The target was a GyrI-like small molecule binding domain-containing protein.

Target sequence: MDEMNMHEGLDYKIKEGIPKISDMPMQQVVSIDVIGDPNTETSKLMKPLYTAAYGVRKIYKANGHVFKVDKLRGRWPQINMVKNKSDWIGTYALPLPNDVTNLPTSGQDIDNVKLEQWQYGKVAYILHVGSYANEGKTIEILLDYISSNGMKIIENSHEEIYLSDPTKTDRDKLKTIILYRICPK

Starting binder sequence: MLEELRKKFKEKLEKLKEFGKLNLNAIRKQAEKWDLVFQVLDVFEDLKEIDDISEETIELLKELMEAYKNNPDIQKELEKVLEEIKKKKKQ

All structures and binding effects described here were predicted by computation, not measured in a laboratory.

## Design 1: F19M

Against the target, the F19M variant was predicted to perform far worse than the running best, then the starting minibinder. Phe19, in the binder's first helix, had rested against the target's Pro166. Methionine only grazed the target's Ile89, and the binder settled into a different position, with its Glu32 also leaving the target's Pro166. That rearrangement may explain the loss.

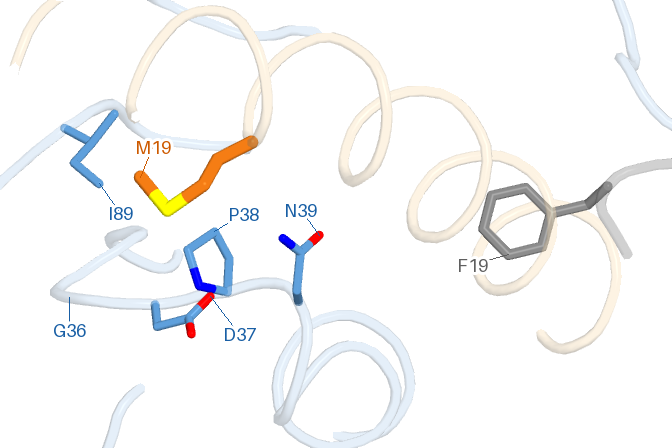
F19M near target Asn39 and Ile89, with the old binder laid onto the new pose, the old side chain gray, the new one orange and target residues blue. Throughout, dashed lines are the polar contacts of just the one model drawn; the text follows the consensus of the predictions, so the two can differ.

## Design 2: D35F

Introduced into this binder, D35F was a predicted setback for binding. Asp35, in the binder's second helix, had lain against the target's Tyr50 and hydrogen-bonded to its Tyr54. Phenylalanine kept the first contact and reached the target's Val69, but could not form the hydrogen bond. The added hydrophobic surface apparently did not compensate for losing aspartate's small, charged group.

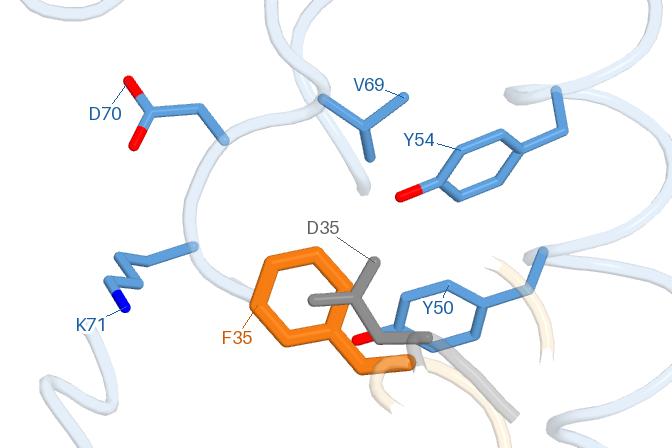
D35F with target Tyr50, Tyr54 and Val69.

## Design 3: D35H, Q39G, E45Q

The variant with D35H, Q39G and E45Q was built from the running best and was the weaker binder in the prediction. His35 preserved the hydrogen bond to the target's Tyr54, while binder positions 39 and 45 had made only marginal contacts to begin with. Losing aspartate's charge or placing flexible glycine in the helix could have hurt, but the changes were not separated.

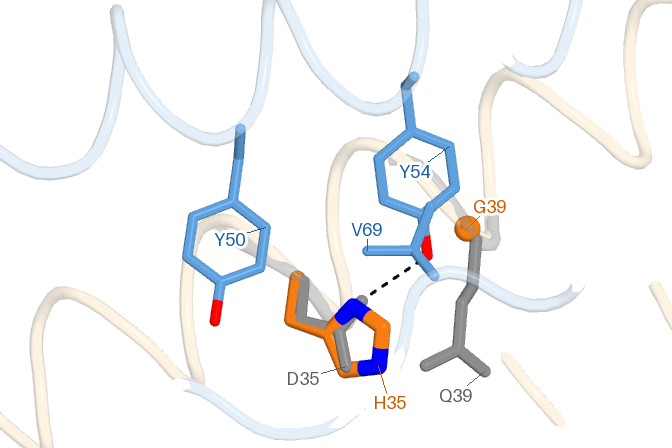
D35H and Q39G with target Tyr50, Tyr54 and Val69.

## Design 4: R28L

The R28L variant performed on par with the running best in the prediction. The binder's Arg28 had touched the target's Tyr162 and Leu174 and hydrogen-bonded to its Ser164, Thr176 and Lys175 backbone. Leucine gave up those bonds and, with the binder repositioned, lay against the target's Tyr132 and Tyr162. Contact with aromatic rings seemed an adequate substitute.

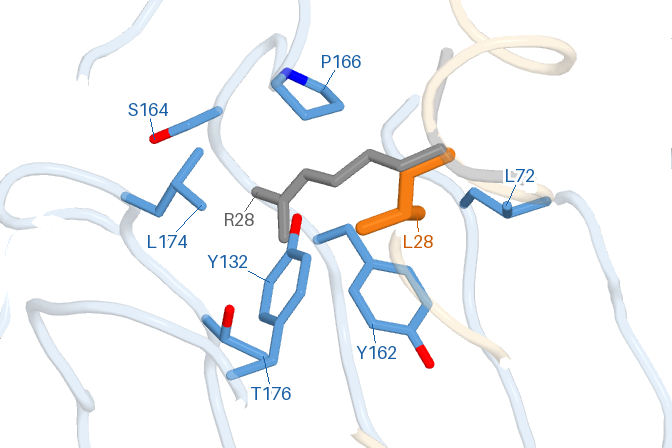
R28L with target Tyr132, Tyr162, Ser164 and Thr176.

## Design 5: A31S

A31S was computed to be a neutral change for binding. The binder's Ala31 had nestled against the target's Met46 and Tyr50. Serine still touched the methionine and used its hydroxyl to hydrogen-bond to the tyrosine. The new bond may only have repaid the cost of taking that hydroxyl out of water, so alanine stayed.

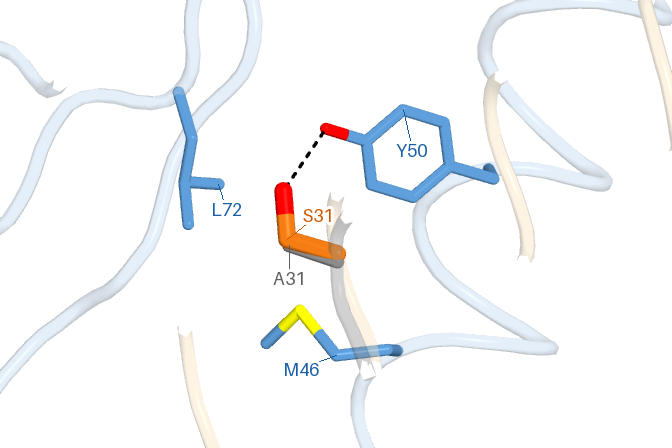
A31S with target Met46, Tyr50 and Leu72.

## Design 6: F19V

Made from the running best, the F19V variant was predicted to be the stronger binder, and it became the new running best. Valine gave up the phenylalanine's contact with the target's Pro166 and found no lasting replacement, so the contacts did not explain the gain. Given methionine's result, a short side chain here may have let the binder seat more comfortably.

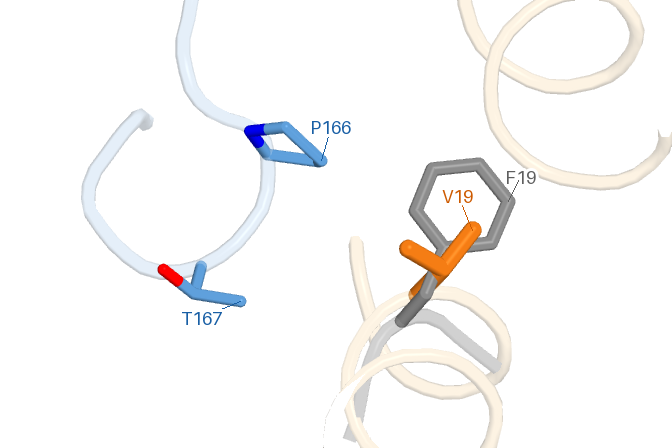
F19V with target Pro166 and Thr167.

## Design 7: V19K, Q30E, E45D

The variant combining V19K, Q30E and E45D was predicted to perform far worse than the running best. Lys19, like valine, made no consistent contact with the target. In the binder's second helix, Glu30 extended glutamine's contact with the target's Met46 to its Thr42 and Ser43, and Asp45 brushed the target's Lys58. The binder also moved, but no single change could be blamed.

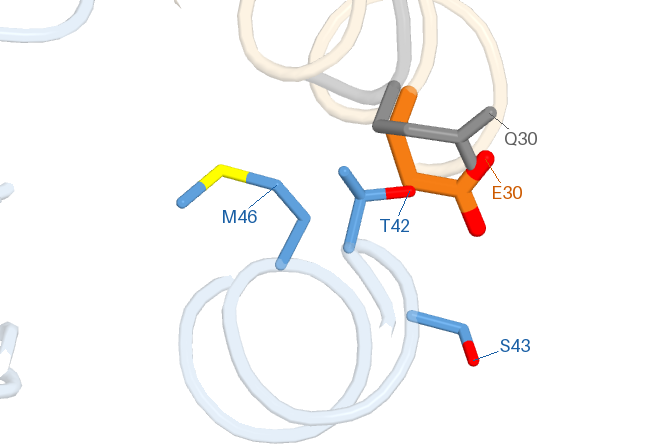
Q30E with target Thr42, Ser43 and Met46.

## Design 8: L24P, N25K, D42Y

Together, L24P, N25K and D42Y were a setback for predicted binding. In the binder's loop, Pro24 lost leucine's light contacts with the target's Pro166 and Leu174, while Lys25 just reached the target's Glu41. In the second helix, Asp42 had formed salt bridges with the target's Arg57 and Lys61, whereas neutral tyrosine merely leaned on them. Losing that charge pairing was a plausible, though unisolated, cause.

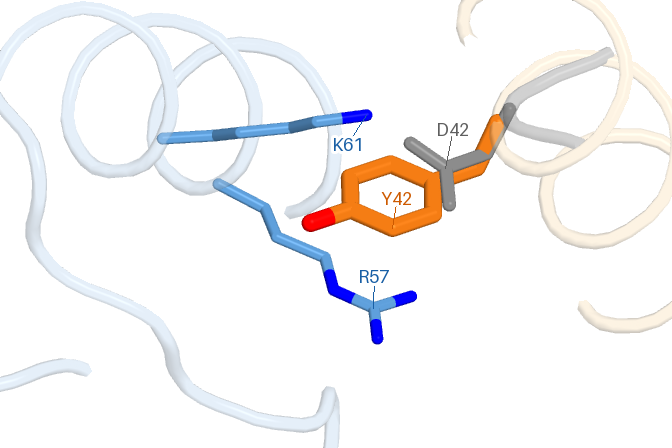
D42Y with target Arg57 and Lys61.

## Design 9: R28H

The R28H variant, built from the running best, was modelled as neither stronger nor weaker. Like the arginine in this background, histidine lay against the target's Tyr132 and Tyr162 and hydrogen-bonded to the former. Only the bond to the target's Thr176 disappeared, suggesting again that it contributed little.

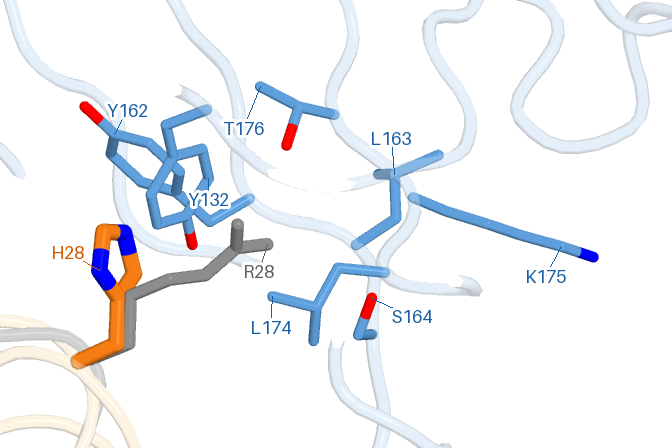
R28H with target Tyr132, Tyr162 and Thr176.

## Design 10: I27M, Q30N, E32L

Against the target, the variant with I27M, Q30N and E32L was predicted to perform better than the running best, and all three changes were carried forward. All lay in the binder's second helix. Met27 retained isoleucine's contacts with the target's Met46 and Tyr92 and also reached its Pro38. Asn30 touched the target's Ser43 as well as Met46, and Leu32 replaced a charged side chain against the target's nonpolar Pro166. Better hydrophobic matching may have helped, although the credit belonged to the set.

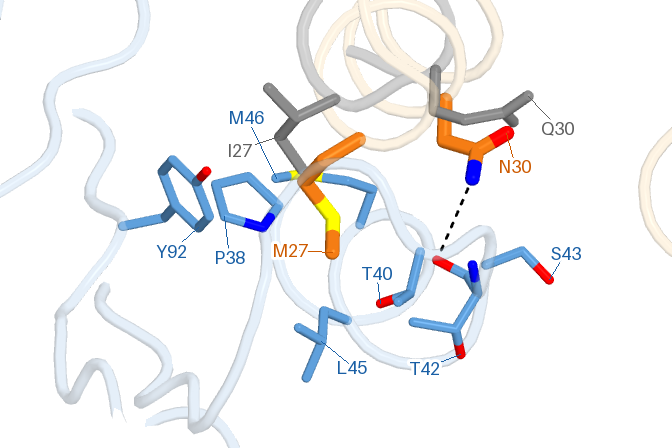
I27M and Q30N with target Pro38, Ser43, Met46 and Tyr92.

## Design 11: N25M

Introduced into this binder, N25M set predicted binding back. Asn25, in the binder's loop, had rested against the target's Asn39, and methionine met the target's Tyr132 instead. A new salt bridge between the binder's Glu45 and the target's Lys58 did not rescue the design. A short polar residue perhaps suited this loop and its polar neighbor better.

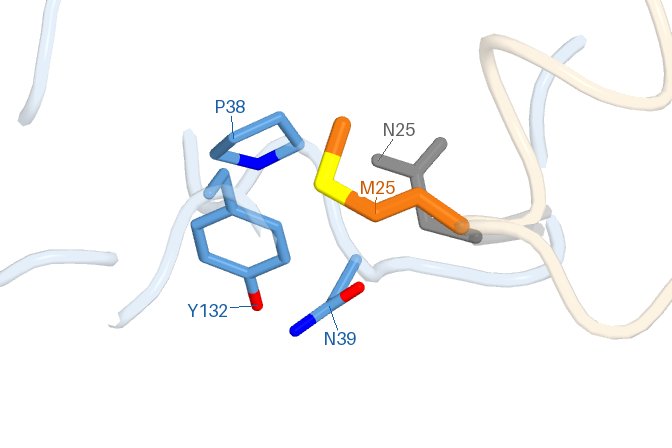
N25M with target Pro38, Asn39 and Tyr132.

## Design 12: A31V, W34L, Q39A

The variant with A31V, W34L and Q39A came from the running best and was predicted to be much the weaker binder. Val31 left the target's Met46 and Tyr50 for its Leu72. Leu34 kept tryptophan's partners, the target's Met46, Lys47 and Tyr50, with a smaller side chain, and Ala39 scarcely reached the target's Tyr54. The binder's Met27 also lost the target's Pro38 and Met46. Together, the changes probably disturbed the fit of the helix.

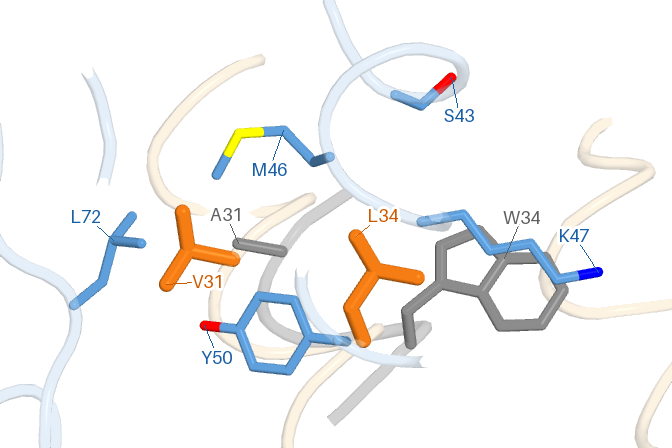
W34L and A31V with target Met46, Lys47, Tyr50 and Leu72.

## Design 13: D42R

The D42R variant performed far worse than the running best in the prediction. The binder's Asp42 had paired with the target's positively charged Arg57 and Lys61. Arginine removed both salt bridges and brought its own positive charge close to the target's Arg57. Considered alongside the earlier tyrosine, this single change strongly suggested that the site favored an acidic residue.

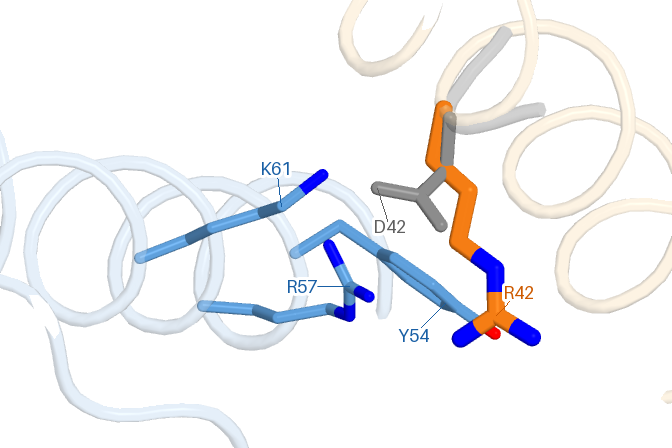
D42R with target Tyr54, Arg57 and Lys61.

## Design 14: N30E

For predicted binding, N30E was a neutral change, and asparagine stayed. Glutamate touched the same target residues, Ser43 and Met46, although the binder's Met27 slipped away from the target's Pro38. Glutamate's tolerance here hinted that it had not been the main problem in design 7, though the background differed.

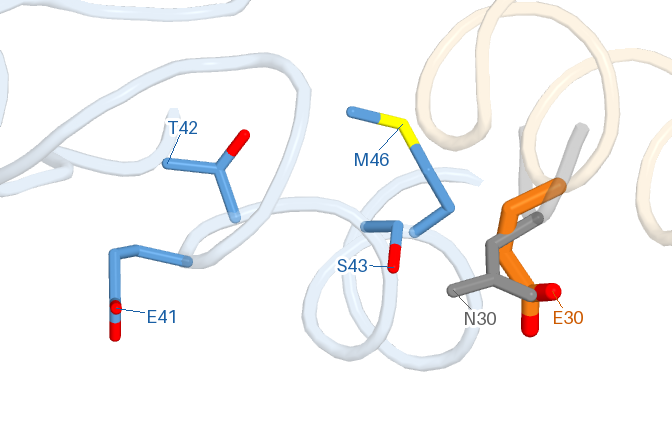
N30E with target Thr42, Ser43 and Met46.

## Design 15: R28L

R28L was made again, on the updated running best, and the variant was computed to be neither stronger nor weaker. Arginine now touched only the target's Tyr162, and leucine did the same, while the binder's Val19 gained contact with the target's Pro166. Arginine was retained, but its charge appeared dispensable.

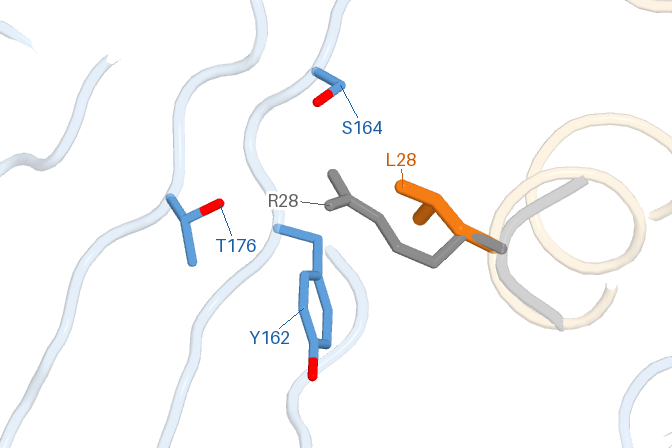
R28L with target Tyr162, Ser164 and Thr176.

## Design 16: L24Q, N30L, F38I

The variant carrying L24Q, N30L and F38I was predicted to perform far worse than the running best. The binder's Leu24 had touched the target's Pro166 and Leu174, Asn30 the target's Ser43 and Met46, and Phe38 the target's Tyr50, Thr51 and Tyr54. The variant could not be placed reliably, so its contacts were unknown. Losing a hydrophobic loop residue and an aromatic ring together may have removed too much support.

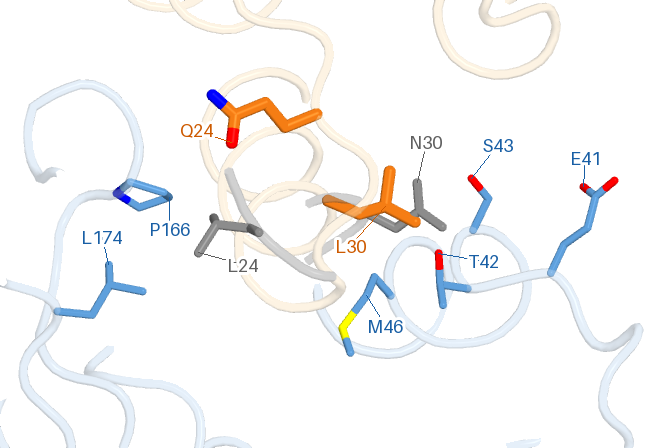
N30L and L24Q with target Ser43, Met46, Pro166 and Leu174.

## Design 17: Q39N

Introduced into this binder, Q39N was a computed setback for binding. Gln39, in the binder's second helix, had lain against the target's Tyr54, and the shorter asparagine hydrogen-bonded to it instead. Glutamine's longer reach and greater preference for helices may have mattered more than the bond, consistent with the designs containing glycine or alanine here.

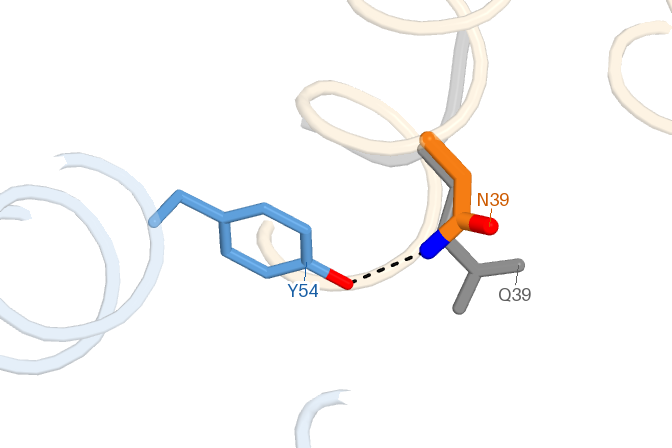
Q39N with target Tyr54.

## Design 18: M27A, L32F, D42R

The variant with M27A, L32F and D42R was built from the running best and predicted to be a far weaker binder. Ala27 kept the target's Tyr92 but lost its Pro38 and Met46. Phe32 touched the target's Ser164 as well as Pro166, and Arg42 again faced the like charge of the target's Arg57. Since D42R alone had caused a large loss, the other two changes could not be judged.

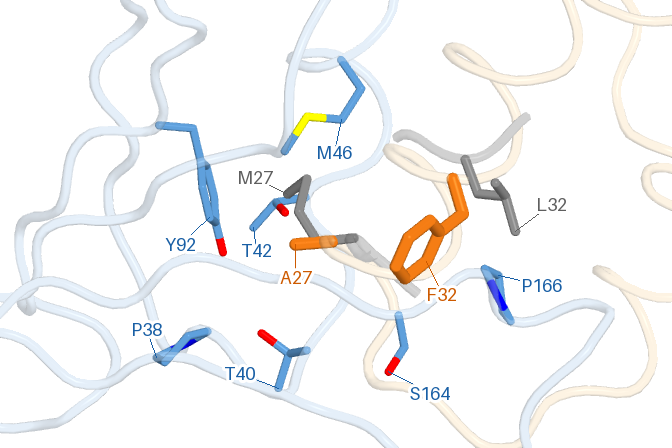
M27A and L32F with target Pro38, Met46, Tyr92, Ser164 and Pro166.

## What the predictions favored

The best overall was design 10, carrying F19V, I27M, Q30N and E32L. It was predicted to bind far better than the starting binder, with a confidently modelled interface.

Final binder sequence: MLEELRKKFKEKLEKLKEVGKLNLNAMRKNALKWDLVFQVLDVFEDLKEIDDISEETIELLKELMEAYKNNPDIQKELEKVLEEIKKKKKQ

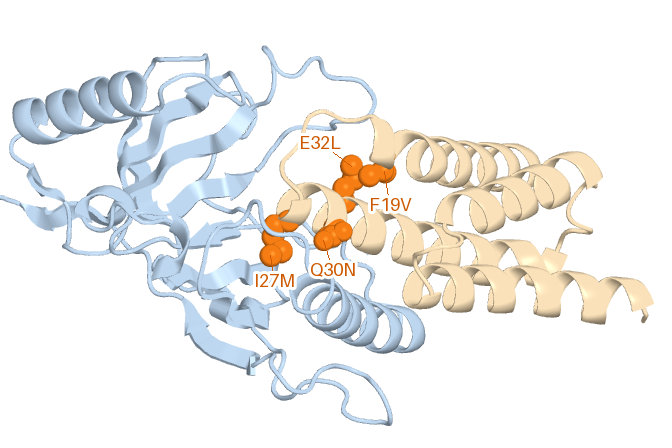
The whole final complex, with the target pale blue, the binder pale orange and side chains differing from the start as orange spheres.

The binder's second helix carried most of the interface. The predictions favored hydrophobic residues at binder positions 27 and 32, a small one at 31, and aromatic Trp34 and Phe38 along the target helix bearing Met46, Tyr50 and Tyr54. Much of this evidence came from combined changes. Single changes supported keeping the binder's Asp35 and Gln39 beside the target's Tyr54 and, most clearly, Asp42 opposite the target's Arg57 and Lys61. The binder's Asp46 and Asp73 also formed salt bridges, with the target's Lys61 and Lys47 respectively, but were never varied.

Elsewhere on the binder, the predictions favored short Val19, polar Asn25 and, less certainly, hydrophobic Leu24. Position 28 accepted arginine, leucine or histidine, and position 30 accepted asparagine or glutamate. The choices most clearly disfavored were a positive charge at 42, methionine at 19 or 25, phenylalanine at 35 and a shortened side chain at 39.